Study notes: a nanobody against a ribbon-helix-helix antitoxin protein

The target is a ribbon-helix-helix domain protein from Ruminococcus, the antitoxin component of a toxin-antitoxin system. The sequence may be one domain of it.

Target sequence: MKKFTAYDIEWDVEIDEVYEIFSKMTAHNAAEVLTISEKEYSAMGINEKHELIRDRIHHNRISASDIADLPETVEIPAEFGIVSEKDNMEDVTDWLSDKYGYCINGYKVKEM

The binder is a nanobody, a single antibody domain that grips mainly with three loops, CDR1 to CDR3. Residues are numbered sequentially along each chain.

Starting nanobody: EVQLVESGGGLVQAGGSLRLSCVASGITSKLGFMAWYRQPPGNERDWVATITYDTTTYADSVKGRFTVSRDNAKNTLYLQMNSLEPEDTATYYCWDIIKEIWGQGTLVTVSS

Predicted starting complex, target first:
């Protein structure tokens, strides 16, 4: 039986969701991810932290989807009955979005 | 499920070198923001090094001697340890900062 993969998944992660994820990290981990000393990060107010996060995303030093721990590639369950890369993927898209909790702007499909 | 497996530990004489590996496994495994920690016998885990996209940072005690690197094609994180000292004796762990999972650890023993 043929197996298919969704790949190059483009997730729609809103910036406020990224802020929330950082707010739950330890100061040590957040500082490491943002490439700044823990001392400097801990001294920042909330608006300064948000500006830093936006700066790092803008300059491609981090990506919102990586911060949200979202996959670039997912194997499509056989239950969907996909037999061709050209099949309708509406149900697969809905499943991906439900499983990971984010909307999807697009993705590609390939046979494994 | 993502699992992290370290390898490459062993017995080495002071002044020697050793390269540790951490392999991420799982359907969607991709190394994101990673760190190395070590736990000396009878002590707590200490931070060693962190790697983000293209930035690495090191604890003062290992700067200039240890180098962290990543091979994305192999989903493998490396720690090159040079000029080893008896004080480097520890179990070394890789840590995924976003997923908050530890590897199983690999023992490094540096003899006088």

Every structure and every change in binding here is computed by a model that scores predicted interfaces; nothing is measured.

The target's site mixes greasy residues (Val33, Ile62, Ile67) with many acids (Glu32, Asp66, Asp69, Glu72) and one nearby base, Arg61. In the starting model, the binder's Phe33 and Ile97 sit on the greasy part, Ile98 packs against Ile67 and Asp69, and Tyr53 reaches Arg61, Ile62, Ser63 and Asp66. Binder Lys30 pairs with target Glu72, Lys99 with Asp69, and Asp54 with Arg61. This nanobody is the first template. Each step edits the current template, and only a better result replaces it.

We need a binder predicted to be at least as good as the template. Does the variant with leucine in place of Phe33, proline in place of Tyr53 and glutamate in place of Asp54 clear that bar?
Result: No, it is predicted to fall short, and the template stays. Phe33 packs on the target's Val33, Ile62 and Ile67, Tyr53 packs and hydrogen-bonds around Ile62 and Asp66, and Asp54 pairs with Arg61. The model gives no dependable position for the replacements. Proline lacks tyrosine's ring and hydroxyl, which may contribute, but three edits came together and none can be singled out.

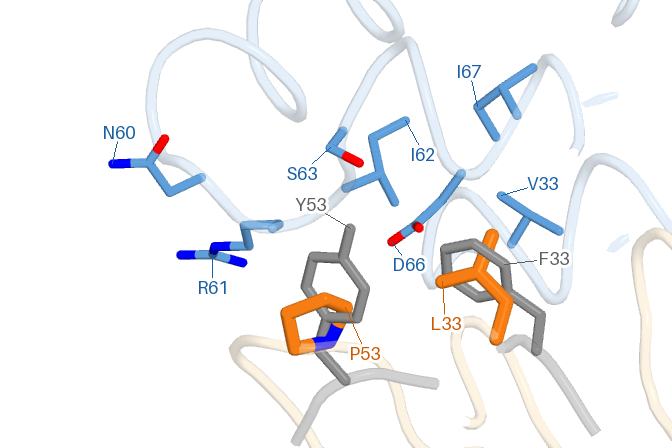
Leucine in place of Phe33 and proline in place of Tyr53, near target residues Val33, Ile62 and Asp66, with old side chains gray, new ones orange and the target blue. Here and below, any dashes link polar atoms that lie close in one sampled model; the text follows the consensus of the predictions, so the two can differ.

After the edit to tryptophan in place of Ile98, in CDR3, does predicted binding to the target go down?
Result: Yes, the prediction is a large drop, and the template stays. Ile98 packs on the target's Ile67 and Asp69. With tryptophan, the model can no longer place the binder reliably. Since this edit is alone, the loss belongs to it; the likely reason is that the side chain is too large for this spot.

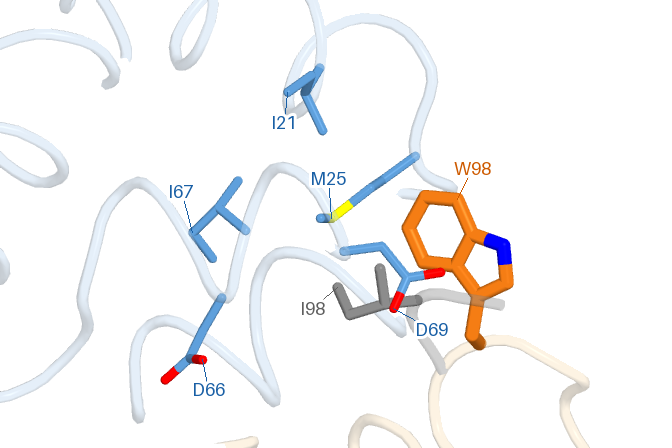
Tryptophan in place of Ile98, with target residues Met25, Asp66, Ile67 and Asp69.

Is the variant with serine in place of Tyr53 and aspartate in place of Ile98 worth synthesizing if the goal is tighter predicted binding?
Result: No, it probably binds much worse, so the template is kept. Tyr53's contacts with Arg61, Ile62, Ser63 and Asp66 and Ile98's packing on Ile67 and Asp69 are not replaced by anything the model is sure of. Aspartate would bring a negative charge close to the target's own Asp69, a plausible source of repulsion, though the serine edit may share the blame.

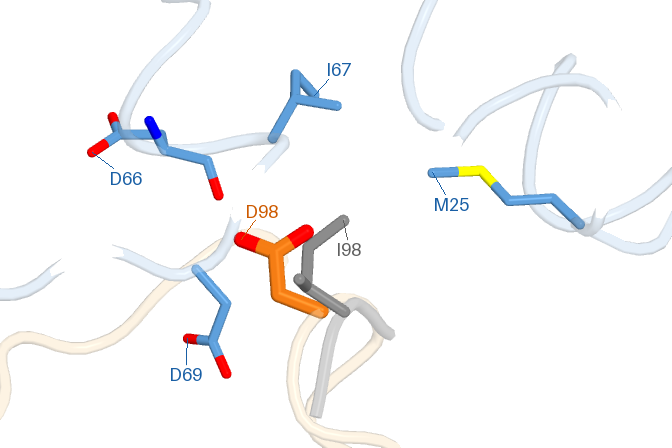
Aspartate in place of Ile98, laid onto the earlier design's pose, with target residues Asp66, Ile67 and Asp69.

Evaluate how glutamine in place of Glu100, in CDR3, affects this binder compared with the template.
Result: It probably outperforms the template, and becomes the new one. Neither side chain holds a steady contact with the target. Elsewhere, binder Ser29 gains packing on Asp69 while Thr55 loses its packing on Thr35. These small shifts hardly explain the gain; removing a negative charge from a binder that faces an acidic site may help.

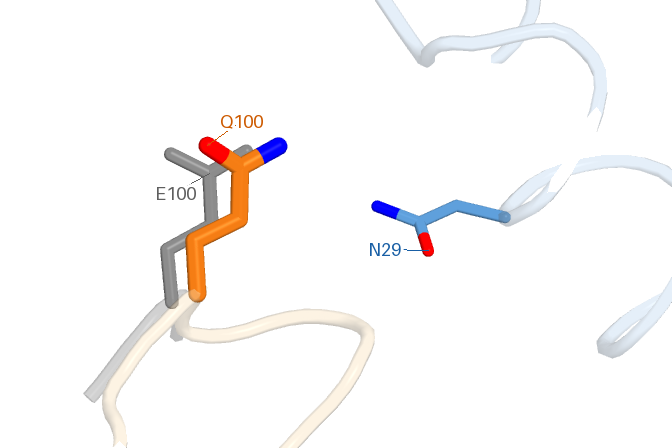
Glutamine in place of Glu100, with target residue Asn29.

Does arginine in place of Ser29, in CDR1, cost anything in predicted binding to the target?
Result: Yes, some binding is predicted to be lost, and the glutamine template stays. Ser29 hydrogen-bonds to and packs on the target's Asp69. Arginine forms a salt bridge with Asp69 instead, and neighbouring Thr28 picks up packing on Pro71. On paper that looks like a fair trade, so the contacts do not account for the loss.

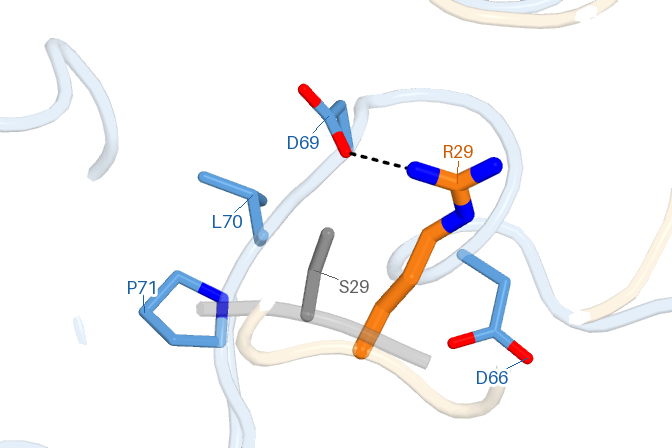
Arginine in place of Ser29, with target residues Asp66, Asp69, Leu70 and Pro71.

Does the variant with arginine in place of Tyr53, leucine in place of Ile97 and valine in place of Ile98 match or beat the template?
Result: No, it is predicted to fall far short, and the template is unchanged. Tyr53 packs on Arg61, Ile62 and Asp66 and hydrogen-bonds to Asp66; Ile97 packs on Asn29 and Val33; Ile98 on Ile67 and Asp69. None of the three new side chains has a trustworthy placement. Arginine at 53 would put a positive charge near the target's Arg61, which may hurt, but the edits cannot be separated.

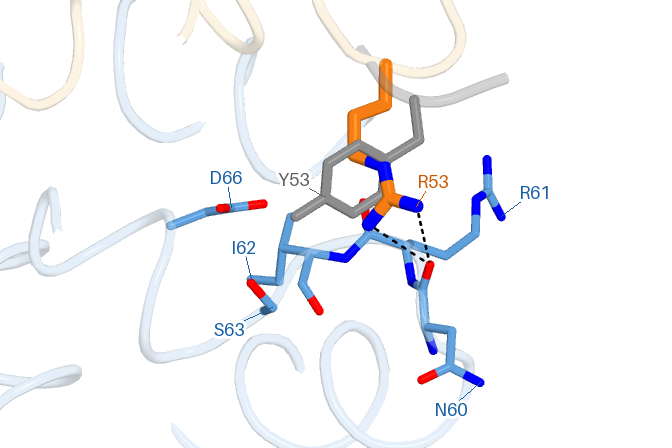
Arginine in place of Tyr53, with target residues Arg61, Ile62, Ser63 and Asp66.

With leucine in place of Phe33 and glycine in place of Ala35, does predicted binding go down?
Result: Yes, the model expects it to go down a great deal, and the template stays. Phe33 packs on the target's Val33 and Ile67, while Ala35 has no steady contact. The variant's pose is too uncertain to read. Leucine is greasy too but has no aromatic ring; whether that or the glycine matters more remains open.

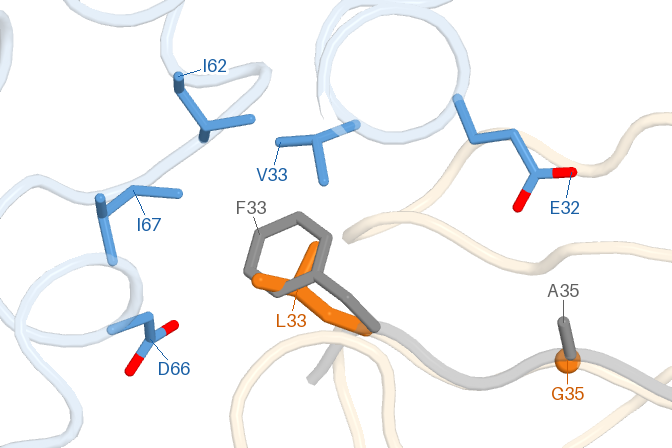
Leucine in place of Phe33 and glycine in place of Ala35, with target residues Val33, Ile62 and Ile67.

If the goal is a binder predicted to hold on more tightly, is it worth making the variant with serine in place of Thr50, aspartate in place of Thr52 and phenylalanine in place of Thr55, all in CDR2?
Result: No, it probably binds much worse, and the template holds. Thr50 packs on the target's Glu32, Thr52 only grazes Glu32 and Val33, and Thr55 only grazes Thr35. The new side chains cannot be placed with confidence. Aspartate beside Glu32 would set two negative charges close together, one possible cause among three edits.

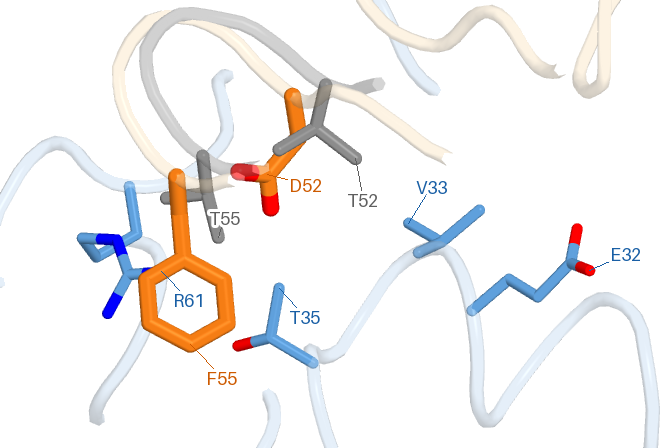
Aspartate in place of Thr52 and phenylalanine in place of Thr55, with target residues Glu32, Val33, Thr35 and Arg61.

Evaluate methionine in place of Ile97, in CDR3, against the template.
Result: It probably underperforms by a wide margin, and the template stays. Ile97 packs on the target's Asn29 and Val33; methionine's position is not predicted reliably. Both side chains are greasy, so polarity offers no explanation, and the contacts give none.

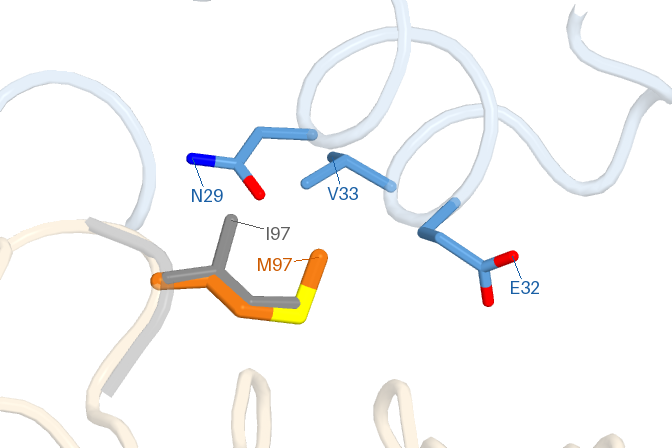
Methionine in place of Ile97, with target residues Asn29, Glu32 and Val33.

Does combining arginine in place of Ser29, lysine in place of Thr52 and methionine in place of Ile97 cost anything in predicted binding?
Result: No, binding is predicted to improve, and all three edits enter the template. Arg29 forms a salt bridge with the target's Asp69 and also packs on Asp66. Lys52 hydrogen-bonds to Thr35 and to the backbone of Glu32, where Thr52 barely made contact. Met97 packs on Glu32 and Val33, and its backbone hydrogen-bonds to Asn29. The arginine and methionine edits each look worse alone, so the gain depends on the lysine, on the combination, or on both. Added positive charge on an acidic site is a reasonable part of the explanation.

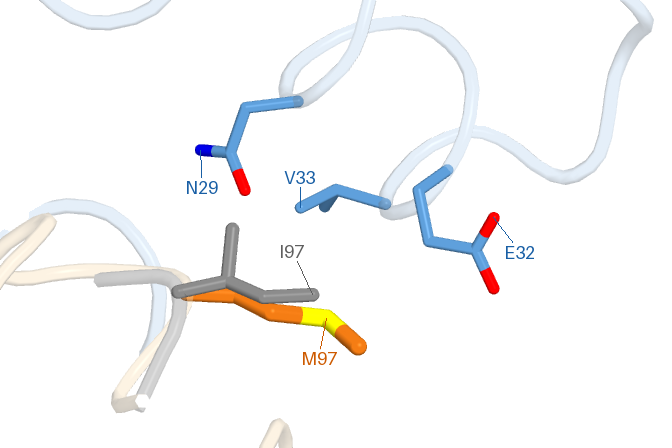
Methionine in place of Ile97 in the triple variant, with target residues Asn29, Glu32 and Val33.

Is the variant with asparagine in place of Lys30 and serine in place of Tyr53 predicted to be at least as good as the template?
Result: Yes, it is predicted to be about level, which is not enough to replace the template. Asn30 keeps packing and a hydrogen bond at the target's Glu72 but loses the salt bridge. Ser53 merely brushes Arg61, giving up the tyrosine's contacts with Ile62, Ser63 and Asp66. Meanwhile Thr28 gains hydrogen bonds to Asp69, which may compensate.

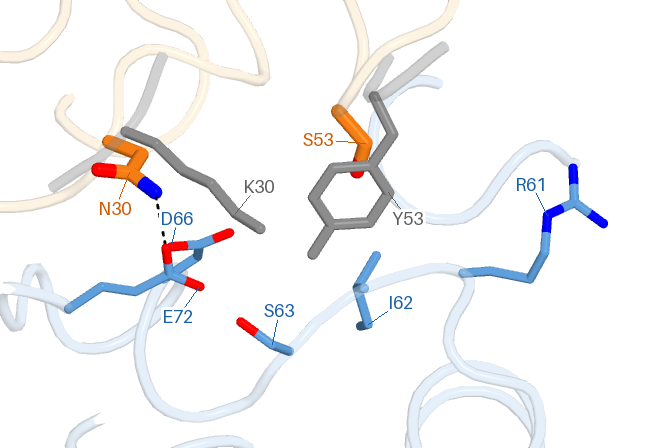
Serine in place of Tyr53 and asparagine in place of Lys30, with target residues Ile62, Ser63, Asp66 and Glu72.

What about tryptophan in place of Thr28, in CDR1: is predicted binding to the target going down?
Result: Yes, a plain drop is predicted, and the template stays. Thr28 packs on the target's Pro71, whereas the tryptophan only skims Pro71 and Thr73. The larger aromatic surface finds little to rest on, so its size probably does not suit this spot.

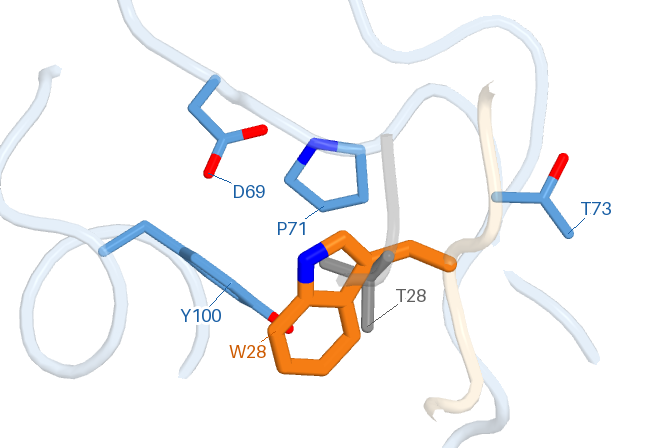
Tryptophan in place of Thr28, with target residues Asp69, Pro71, Thr73 and Tyr100.

Would isoleucine in place of Thr50, threonine in place of Lys52 and histidine in place of Gln100 be worth synthesizing, judged by predicted binding?
Result: No, it probably binds far worse, and the template is retained. Lys52 hydrogen-bonds to Thr35 and the backbone of Glu32; Gln100 packs on the target's Met25 and Asn29 and hydrogen-bonds to the backbone of Thr26. Thr50 has only a light touch on Glu32. The variant has no well-defined pose. Losing lysine's positive charge near Glu32 may contribute, but the three edits are not separated.

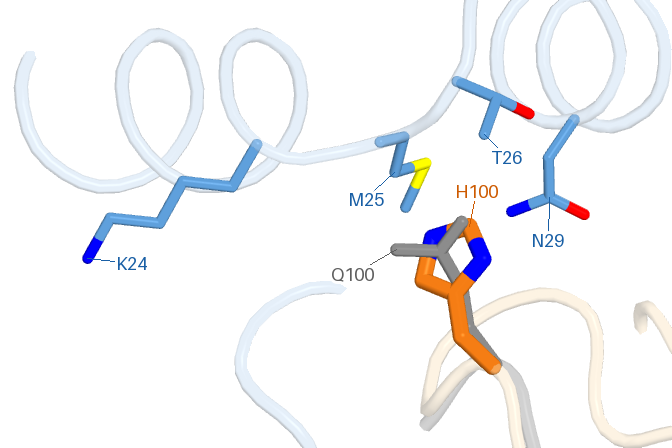
Histidine in place of Gln100, laid onto the earlier design's pose, with target residues Met25, Thr26 and Asn29.

Evaluate leucine in place of Phe33, isoleucine in place of Tyr53 and glutamine in place of Met97 relative to the template.
Result: The variant probably underperforms badly, and the template stays. Here the new contacts can be read. Leu33 loses packing on the target's Val33 and Ile62, and barely meets Asp66 and Ile67. Ile53 still packs on Ile62 and Ser63 but cannot make tyrosine's hydrogen bonds. Gln97 keeps its neighbours and adds a hydrogen bond to Glu32. The likelier losses are therefore at 33 and 53, though this is not proven.

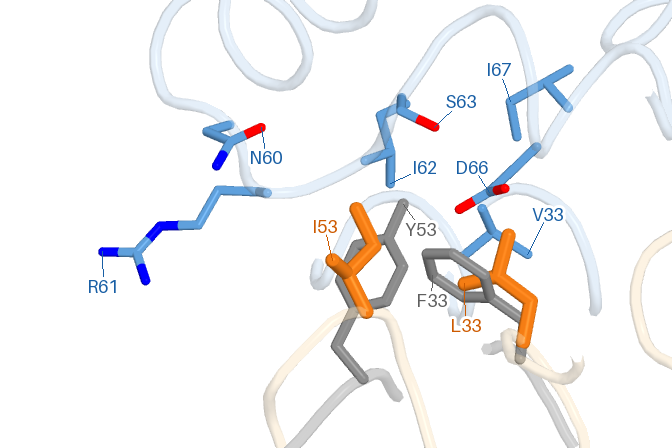
Isoleucine in place of Tyr53 and leucine in place of Phe33, with target residues Val33, Ile62, Ser63 and Asp66.

Does putting lysine in place of both Tyr53 and Trp95 cost any predicted binding?
Result: Yes, a large loss is predicted, and the template remains. Tyr53 packs on Ile62 and Asp66 with hydrogen bonds at Ser63 and Asp66, and Trp95 hydrogen-bonds to the target's Asn29. Neither lysine can be placed with confidence. Both edits trade an aromatic ring for a flexible charged chain, which may be the problem even on an acidic surface.

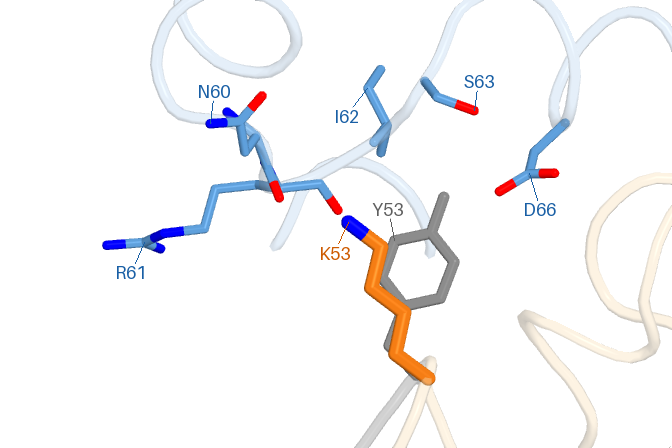
Lysine in place of Tyr53, laid onto the earlier design's pose, with target residues Arg61, Ile62, Ser63 and Asp66.

Does the variant with methionine in place of Trp95 and valine in place of Ile98 reach the template's level?
Result: No, it is expected to fall short, and the template stays. Met95 packs on the target's Asn29 but loses tryptophan's hydrogen bond to it. Val98 packs on Met25 and Ile67 and drops Asp69. Several neighbours gain packing, yet Met97 loses Val33. The missing hydrogen bond is one candidate; the mixed contacts do not settle it.

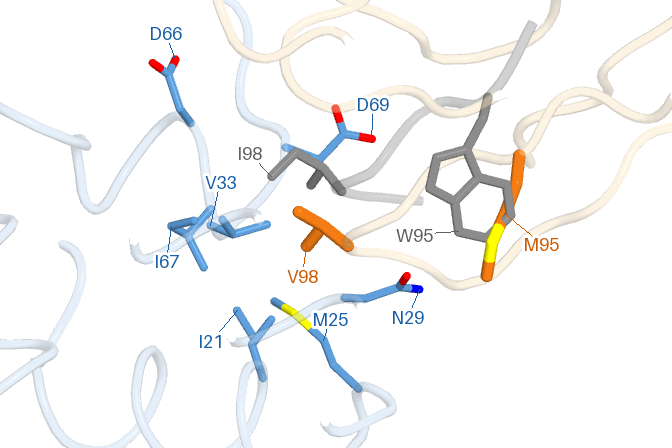
Valine in place of Ile98 and methionine in place of Trp95, with target residues Met25, Asn29, Ile67 and Asp69.

After tyrosine in place of Gly32 and glycine in place of Thr55, does predicted binding go down?
Result: No, it is predicted to go up, and both edits join the template. Neither position has a steady target contact before or after. Thr28 gains hydrogen bonds to the target's Asp69, while Ile98 loses packing there. The same Thr28 gain accompanied an earlier level result, so it is not a full explanation, and the two edits cannot be told apart.

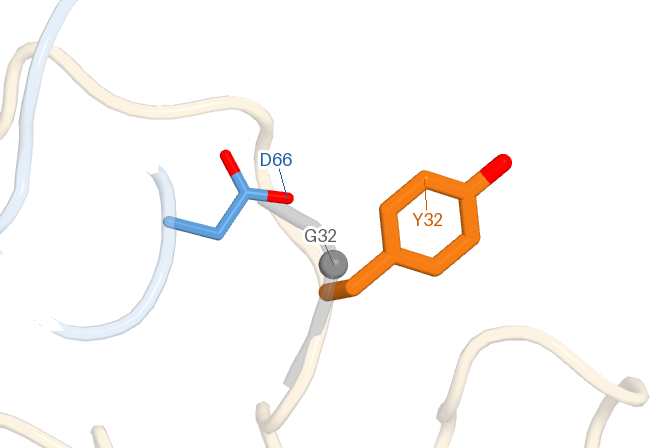
Tyrosine in place of Gly32, with target residue Asp66.

Is the variant with asparagine in place of both Arg29 and Lys30 worth synthesizing, if the aim is stronger predicted binding?
Result: No, it probably binds much worse, and the template stands. Arg29 has a salt bridge with the target's Asp69, and Lys30 has them with Asp66 and Glu72. The asparagines keep only hydrogen bonds at Asp69 and Asp66 and some packing on Asp69, and Thr28 loses its packing on Pro71. Tyr32 gains contacts with Asp66 and Glu72, but not enough to compensate. Losing two positive charges against three acids is the likely reason.

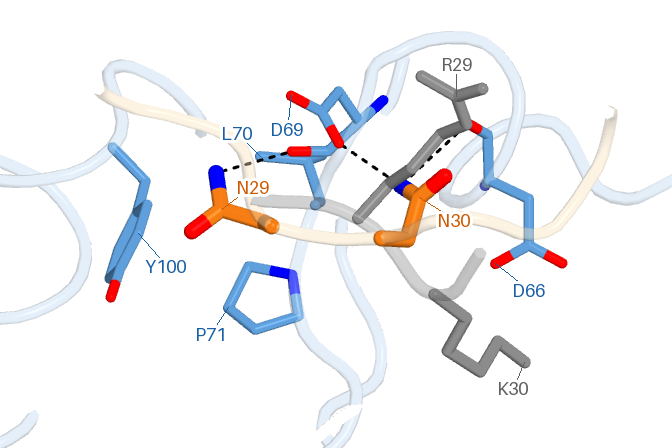
Asparagine in place of Arg29 and Lys30, with the old binder laid onto the new pose and target residues Asp66, Asp69 and Pro71.

The best design overall is therefore the template after the tyrosine-32 and glycine-55 step. It also carries Arg29, Lys52, Met97 and Gln100, and is predicted to bind far better than the start.

Final nanobody: EVQLVESGGGLVQAGGSLRLSCVASGITRKLYFMAWYRQPPGNERDWVATIKYDGTTYADSVKGRFTVSRDNAKNTLYLQMNSLEPEDTATYYCWDMIKQIWGQGTLVTVSS

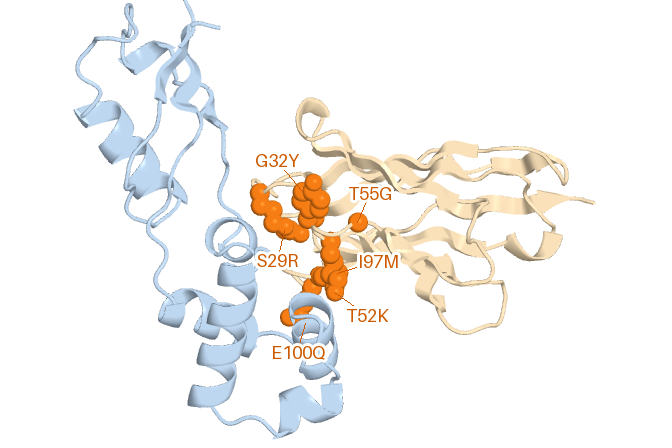
The whole final complex, with the target pale blue, the binder pale orange and the side chains that differ from the start shown as orange spheres.

What does this target want from a binder? The predictions favor positive charge facing its acids: Arg29 and Lys30 together in CDR1, Lys52 near Glu32, and Lys99 on Asp69, the last never varied. Arg29 helps only in company, and Lys30 may be replaceable, since asparagine there came out level alongside serine at 53. Position 98 favors a mid-sized greasy side chain: tryptophan alone fails badly, and aspartate and valine fared worse in combinations. Position 97 depends on context, as methionine fails alone but belongs to the best design. Phe33 is best kept, since every variant with leucine there did worse, though always with other edits. Tyr53 is usually worth keeping, with that one level serine variant as the exception. Thr28 should stay small, and uncharged glutamine suits position 100 better than glutamate. What to avoid is bulk at 28 or 98 and, more tentatively, new negative charge near Glu32 or Asp69.